# Fitting a minibinder to a helical site on a Leptospira phage protein

The target, a phage protein from Leptospira, presented a mostly helical site with greasy and aromatic side chains lying among glutamates. The problem for a 94-residue minibinder was to cover the nonpolar surface without stranding the neighbouring charges away from water or a partner.

Target sequence (possibly one domain of the protein): MQINRLEEIRLKNELDEEIAIWRPVVNGILTYSEACEMHPRDLAKANILVDRMIKEQKQAANKSRGK

Starting binder: MSLAEELKKQAIALKNAGMEHFREQRKSPEGMSEKDIEAFFEFMERVIRIMEKLEDKLGLEAKKEIIELQLELDPNNEEVLKAKEEVEKKLAEM

Predicted structure:
Amino acid sequence: MQINRLEEIRLKNELDEEIAIWRPVVNGILTYSEACEMHPRDLAKANILVDRMIKEQKQAANKSRGK
Amino acid sequence: MSLAEELKKQAIALKNAGMEHFREQRKSPEGMSEKDIEAFFEFMERVIRIMEKLEDKLGLEAKKEIIELQLELDPNNEEVLKAKEEVEKKLAEM
Repeated sequence: MQINRLEEIRLKNELDEEIAIWRPVVNGILTYSEACEMHPRDLAKANILVDRMIKEQKQAANKSRGK
Repeated sequence: MSLAEELKKQAIALKNAGMEHFREQRKSPEGMSEKDIEAFFEFMERVIRIMEKLEDKLGLEAKKEIIELQLELDPNNEEVLKAKEEVEKKLAEM
């Protein structure tokens, strides 16, 4: 049984929404309960914060390597 | 790799991250609250529905993992034990 292109896009969107909950949780800025209850707009802001944290961690690692 | 195969990999990774997080949080001194546990299982139910839409066997395998976790929390839950038998029967038929 194959899934058509529209169903694949719909499933991708659903999966991306679930990942948006988990990224802040596994990076320690939200509890799971908080992420599940959060308004989508605020959850998006939390994911932007995660992006910044990862970027800062990469920059700090590069400076330590360079001395 | 097709989009469907990529989505299967992402769904599996998401399920594994959820299971790992749940087990790590339960090791903490306070553990997970009843509210946290309820929210986790509601989340996993949504992930399982996505996995079922991608592939029936994938959804059943994920459901079996969640059932086993439920039995860790409540080993004598007869409804969950029955659900385990039903899932294992369906997997054996595939």

All structures and effects on binding were computational judgments of a modelled interface, and none was measured. The starting binder, the first working design, laid helices 1 and 2 against the site.

## I50R

All told, the I50R variant was predicted to bind far more weakly. I50, on helix 2, had packed against target E14 and L15, whereas arginine yielded no reliable pose. Although a glutamate was close, covering the leucine probably called for a compact nonpolar side chain.

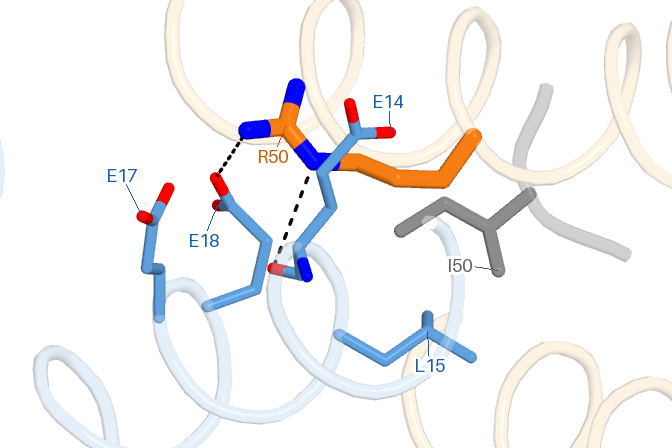
I50R near target E14, L15, E17 and E18, with the old side chain gray, the new one orange and target residues blue. Dashes in these pictures mark polar contacts in a single prediction; the discussion ignores those that don't recur across predictions.

## L14Y/H21P

Following L14Y/H21P, the complex showed severely impaired predicted binding. On helix 1, L14 had rested on target E18, I19 and W22, and H21 on V25. The binder docked differently, and neither replacement kept a stable contact. Proline could have disrupted the helix, but the substitutions were not separated.

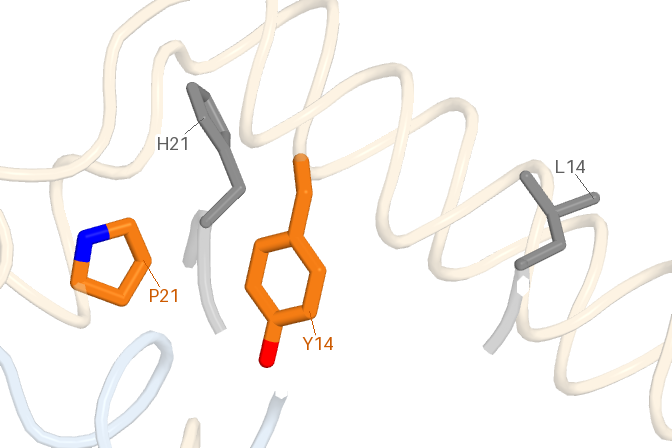
L14Y/H21P with the old binder overlaid on the new pose and no target residue near enough to draw.

## F40L/L54I

In the presence of F40L/L54I, modelled binding appeared greatly diminished. Both positions lay on helix 2. Residue 40 kept target W22 but exchanged Y32 for V26, while residue 54 moved from L11 to E8. The pose shifted, and binder H21 lost target V25. Both replacements were hydrophobic, suggesting that shape also mattered.

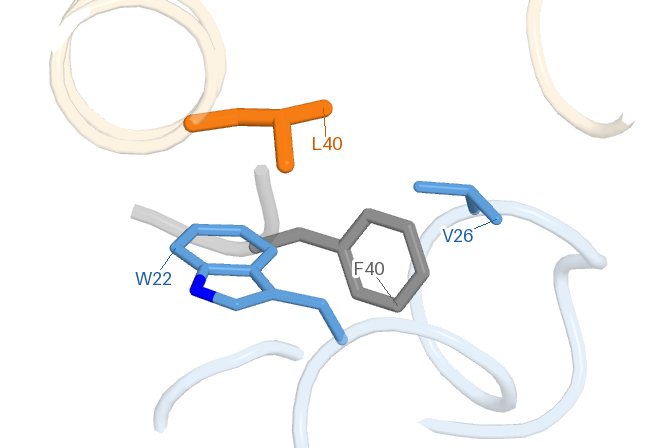
F40L beside target W22 and V26, with the old binder overlaid on the new pose.

## D36V/R46Y

With D36V/R46Y, predicted affinity fell steeply. D36 had hydrogen-bonded to target S33, and R46 had lain against E18 in a salt bridge. No dependable pose emerged. Valine's side chain cannot hydrogen-bond and tyrosine lacks a positive charge, so either change to helix 2 could have been responsible.

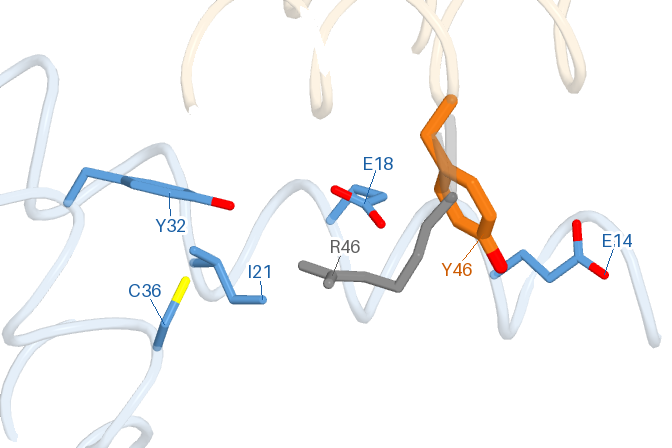
R46Y among target E14, E18, I21, Y32 and C36.

## A11K

Computed binding suffered badly with A11K. The helix 1 alanine had sat against target L15, but lysine found no lasting contact and the binder settled elsewhere. A long, charged side chain probably could not fit where a methyl group had sufficed.

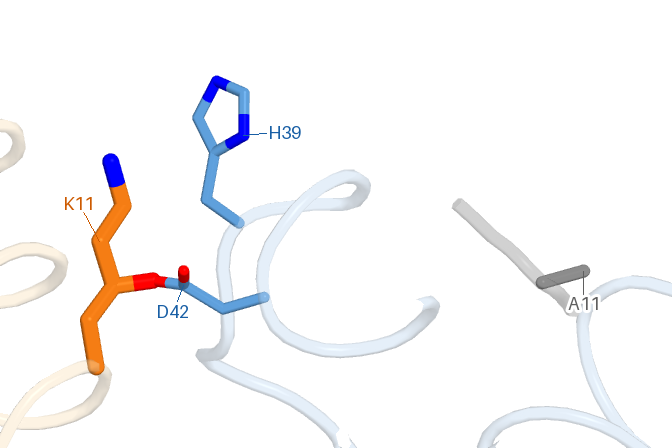
A11K near target H39 and D42, with the old binder overlaid on the new pose.

## K35I

Overall, the K35I variant was predicted to bind much more weakly. K35, on helix 2, had formed a salt bridge with target E37, which isoleucine cannot do. The complex no longer modelled convincingly, suggesting that this charge pair helped anchor the binder.

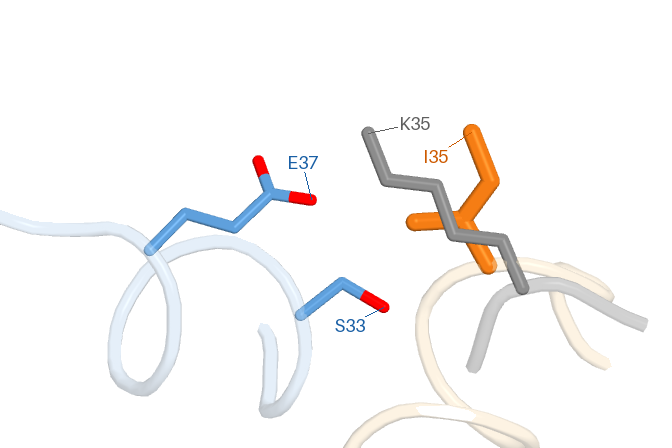
K35I beside target S33 and E37, with the variant placed in the earlier pose.

## L14Q

After L14Q, predicted binding was heavily impaired. Leucine's packing on target E18, I19 and W22 disappeared, and glutamine made no consistent contact in the new pose. A polar amide was probably a poor cover for the isoleucine and tryptophan.

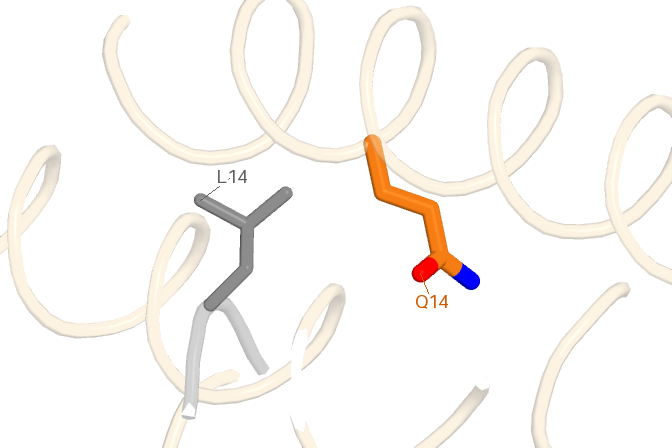
L14Q with the old binder overlaid on the new pose and no target residue within drawing range.

## A11Y/H21I

With A11Y/H21I present, modelled binding appeared sharply diminished. A11 had touched target L15 and H21 had touched V25, but the variant could not be placed reliably. Crowding at position 11 would fit the lysine result, although the loss of histidine could also have contributed.

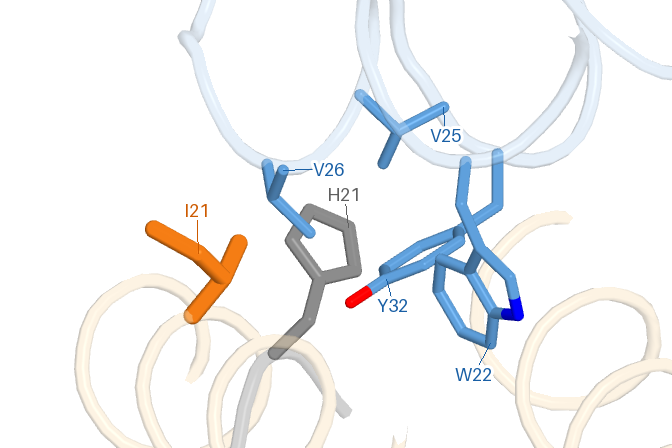
H21I near target W22, V25, V26 and Y32.

## K63H

With K63H, predicted affinity rose. Neither lysine nor histidine at this helix 3 position made lasting contact with the target, so the contacts did not explain the gain. K63H entered the working design.

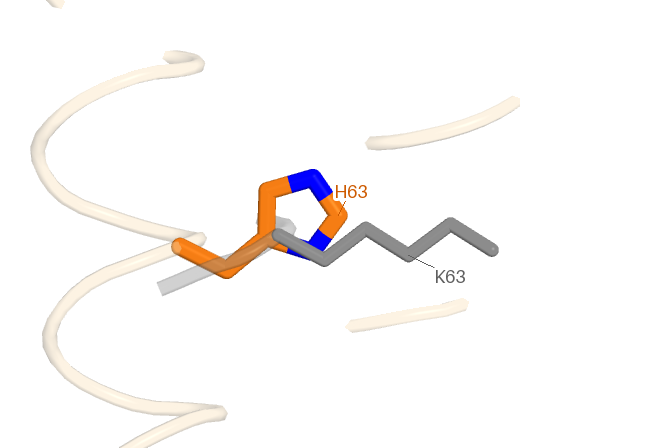
K63H, with no target residue close enough to show.

## A17S/N76E

Computed binding was essentially unaffected by A17S/N76E. Serine reached target W22 from helix 1, where alanine had made no regular contact, while loop position 76 stayed off the interface. The added contact came with no net benefit, and the pair was not kept.

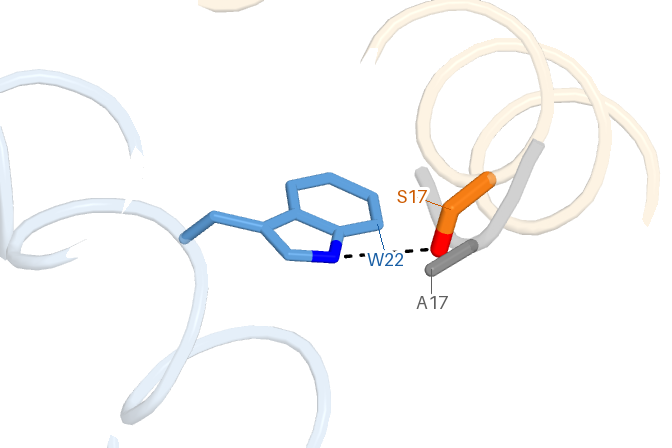
A17S beside target W22.

## F40K

On balance, the F40K variant was predicted to bind far more weakly. Lysine still lay against target Y32, as phenylalanine did in the working design, but binder H21 lost target V25 and binder M32 lost Y32. A flexible, charged chain apparently supported the surrounding packing less well than a ring.

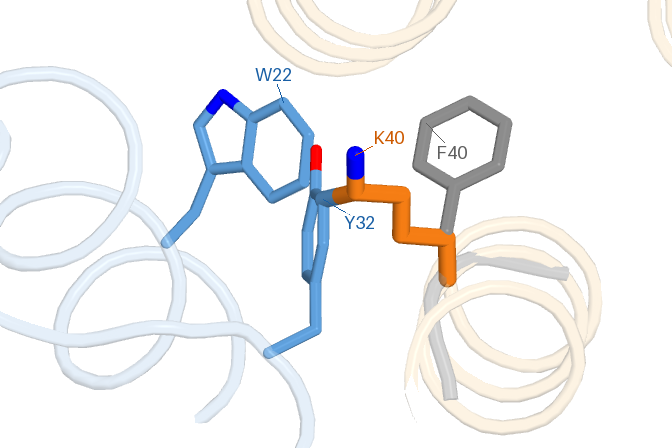
F40K near target W22 and Y32.

## F40V

Following F40V, the complex showed impaired predicted binding. Valine also retained target Y32, and binder D36 gained packing on that ring. The penalty was milder than for lysine, consistent with a position that preferred nonpolar chemistry and was best filled by a broad aromatic face.

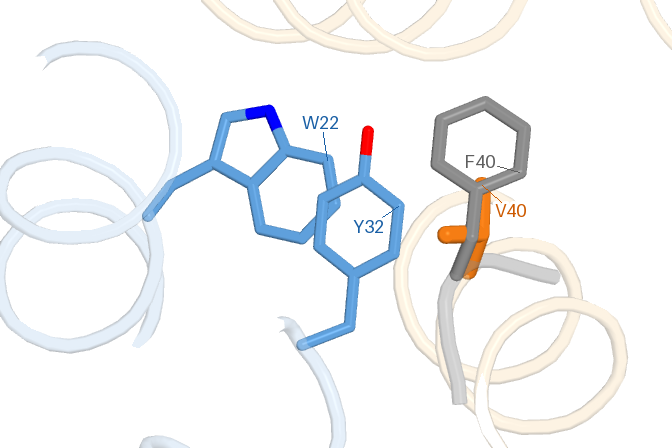
F40V near target W22 and Y32.

## V47F

In the presence of V47F, modelled binding appeared diminished. This helix 2 position kept target E18 and added L15. Binder F40 gained target W22, and binder F22 formed a backbone hydrogen bond to Y32, but binder I50 lost L15. The larger ring may have displaced a better-fitting neighbour.

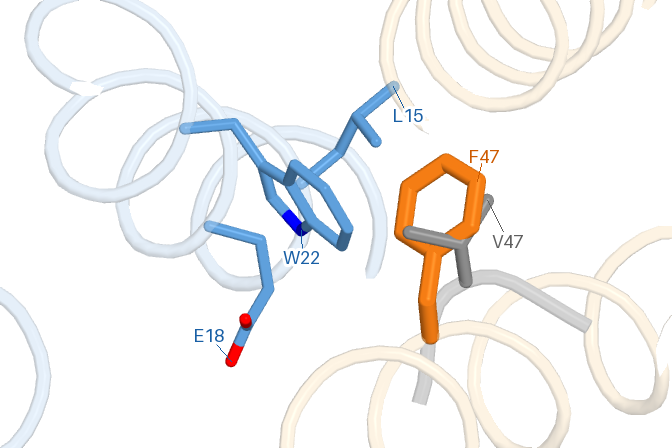
V47F among target L15, E18 and W22.

## L14Y/M44Y

With L14Y/M44Y, predicted affinity stayed about where it was. Y14 kept target I19 and reached R23 while giving up E18 and W22. On helix 2, Y44 just grazed W22, where methionine had made no stable contact. Tyrosine was therefore tolerable at position 14 in this setting, casting suspicion on proline in L14Y/H21P. Neither substitution was retained.

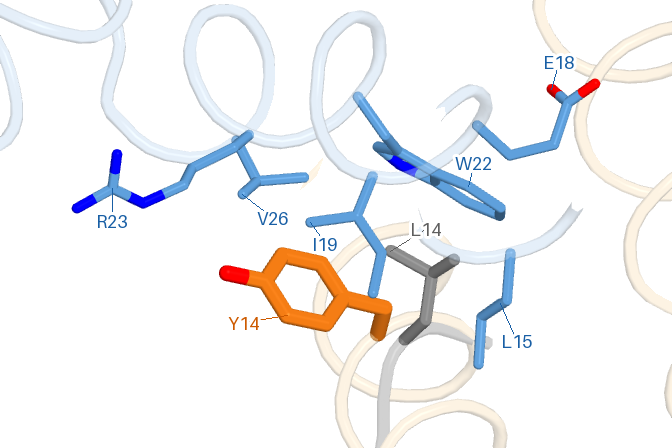
L14Y near target L15, E18, I19, W22, R23 and V26.

## L54F

L54F left computed binding roughly unaffected. Phenylalanine held target L11 and extended to I3, but binder L7 lost L11 and binder I50 lost L15. The gains and losses may have cancelled, and leucine stayed.

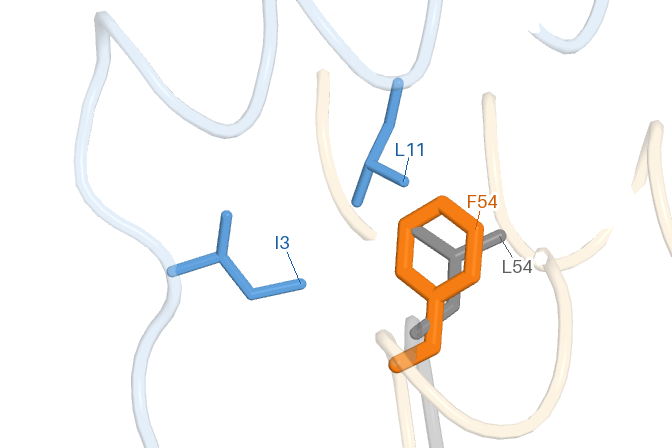
L54F beside target I3 and L11.

## D36L

All told, the D36L variant was predicted to bind much more weakly. Aspartate's hydrogen bonds to target S33, including its backbone, gave way to leucine packing on W22 and Y32. As the pose shifted, binder L14, A17 and A39 gained target R23, V26 and W22, respectively. However, binder L7 lost L11 and K12, and A11 lost L15. The hydrogen bonds had probably kept the helices in register.

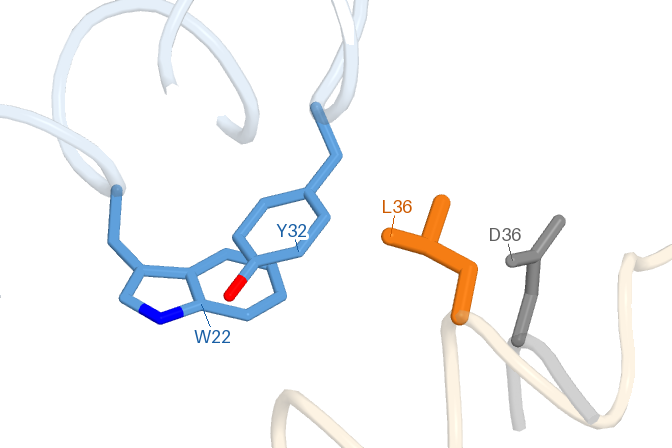
D36L near target W22 and Y32, with the old binder overlaid on the new pose.

## I12T/D36N

Following I12T/D36N, the complex showed improved predicted binding. Position 12, on helix 1, stayed off the interface. N36 hydrogen-bonded to the backbone of target Y32 and S33 and packed on Y32. An amide can both donate and accept hydrogen bonds, which plausibly suited this backbone, though its effect was not isolated. Both substitutions joined the working design.

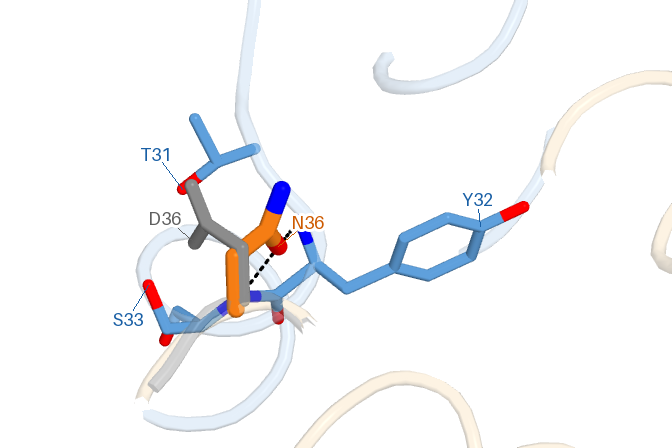
D36N near target T31, Y32 and S33.

## R23K

With R23K present, modelled binding appeared diminished. This helix 1 substitution preserved the charge, and neither side chain consistently touched the target. The contacts offered no explanation, and arginine stayed.

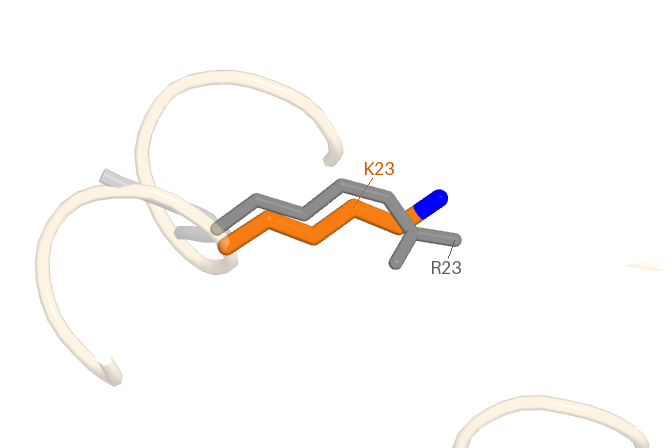
R23K, with no target residue near enough to draw.

## F43M

With F43M, predicted affinity rose. On helix 2, methionine kept target W22 and Y32, released E18, and reached I21 and C36. Its flexible chain may have fitted this nonpolar hollow better than a rigid ring. New hydrogen bonds linked binder H21 to the target V25 backbone, the binder F22 backbone to Y32, and N36 to S33. Packing of binder A17 on W22, N36 on Y32 and V47 on E18 was lost. F43M was carried forward.

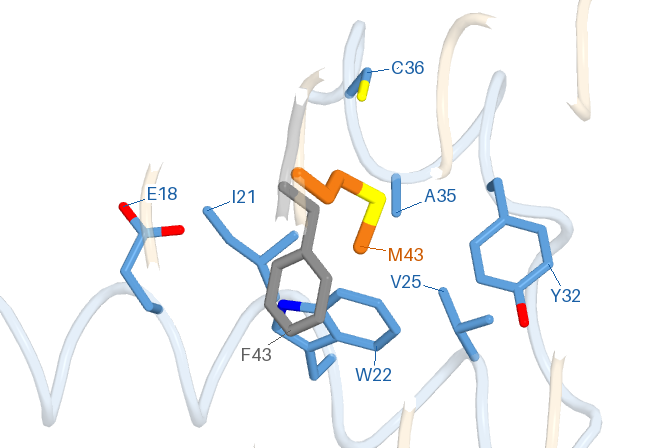
F43M among target E18, I21, W22, V25, Y32, A35 and C36.

## The I12T/D36N/F43M/K63H design

The best design combined these substitutions. It was predicted to bind far better than the starting binder, through a confidently modelled interface.

Final binder: MSLAEELKKQATALKNAGMEHFREQRKSPEGMSEKNIEAFFEMMERVIRIMEKLEDKLGLEAHKEIIELQLELDPNNEEVLKAKEEVEKKLAEM

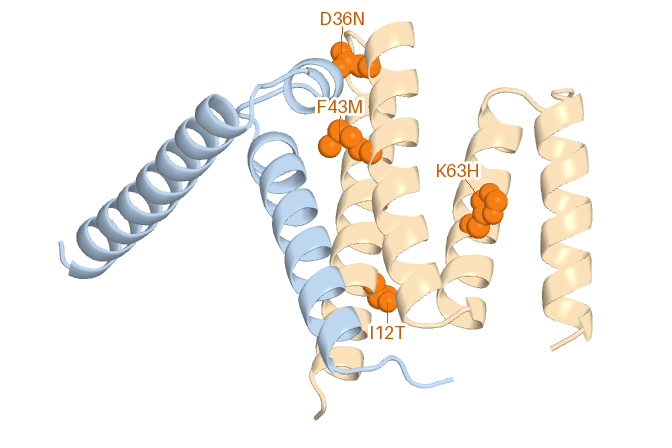
The final complex, with the target pale blue, the binder pale orange and the substituted side chains as orange spheres.

## What the predictions favored at this site

Around target W22 and Y32, the predictions favored well-fitted nonpolar side chains on the binder: an aromatic ring at 40, flexible methionine at 43, and leucine at 14, where tyrosine was tolerated alongside M44Y. Binder H21 added packing and hydrogen bonds at target V25 and Y32. Along target L11 and L15, the favored arrangement was a small alanine at binder position 11, isoleucine at 50, and leucine or phenylalanine at 54.

Polar partners completed the modelled interface. The predictions favored lysine at binder position 35 opposite target E37, and a short hydrogen-bonding side chain at 36 opposite S33, with asparagine in the best design. Binder R46 and K53 paired with target E18 and E14, although neither was tested alone.

The changes to avoid, by these predictions, were positive charge at binder positions 11, 40 and 50, glutamine at 14, a smaller aliphatic residue at 40, a bulky ring at 47, and greasy replacements at 35 or 36. New contacts were no guarantee of better predicted binding, particularly when they came at the expense of existing packing.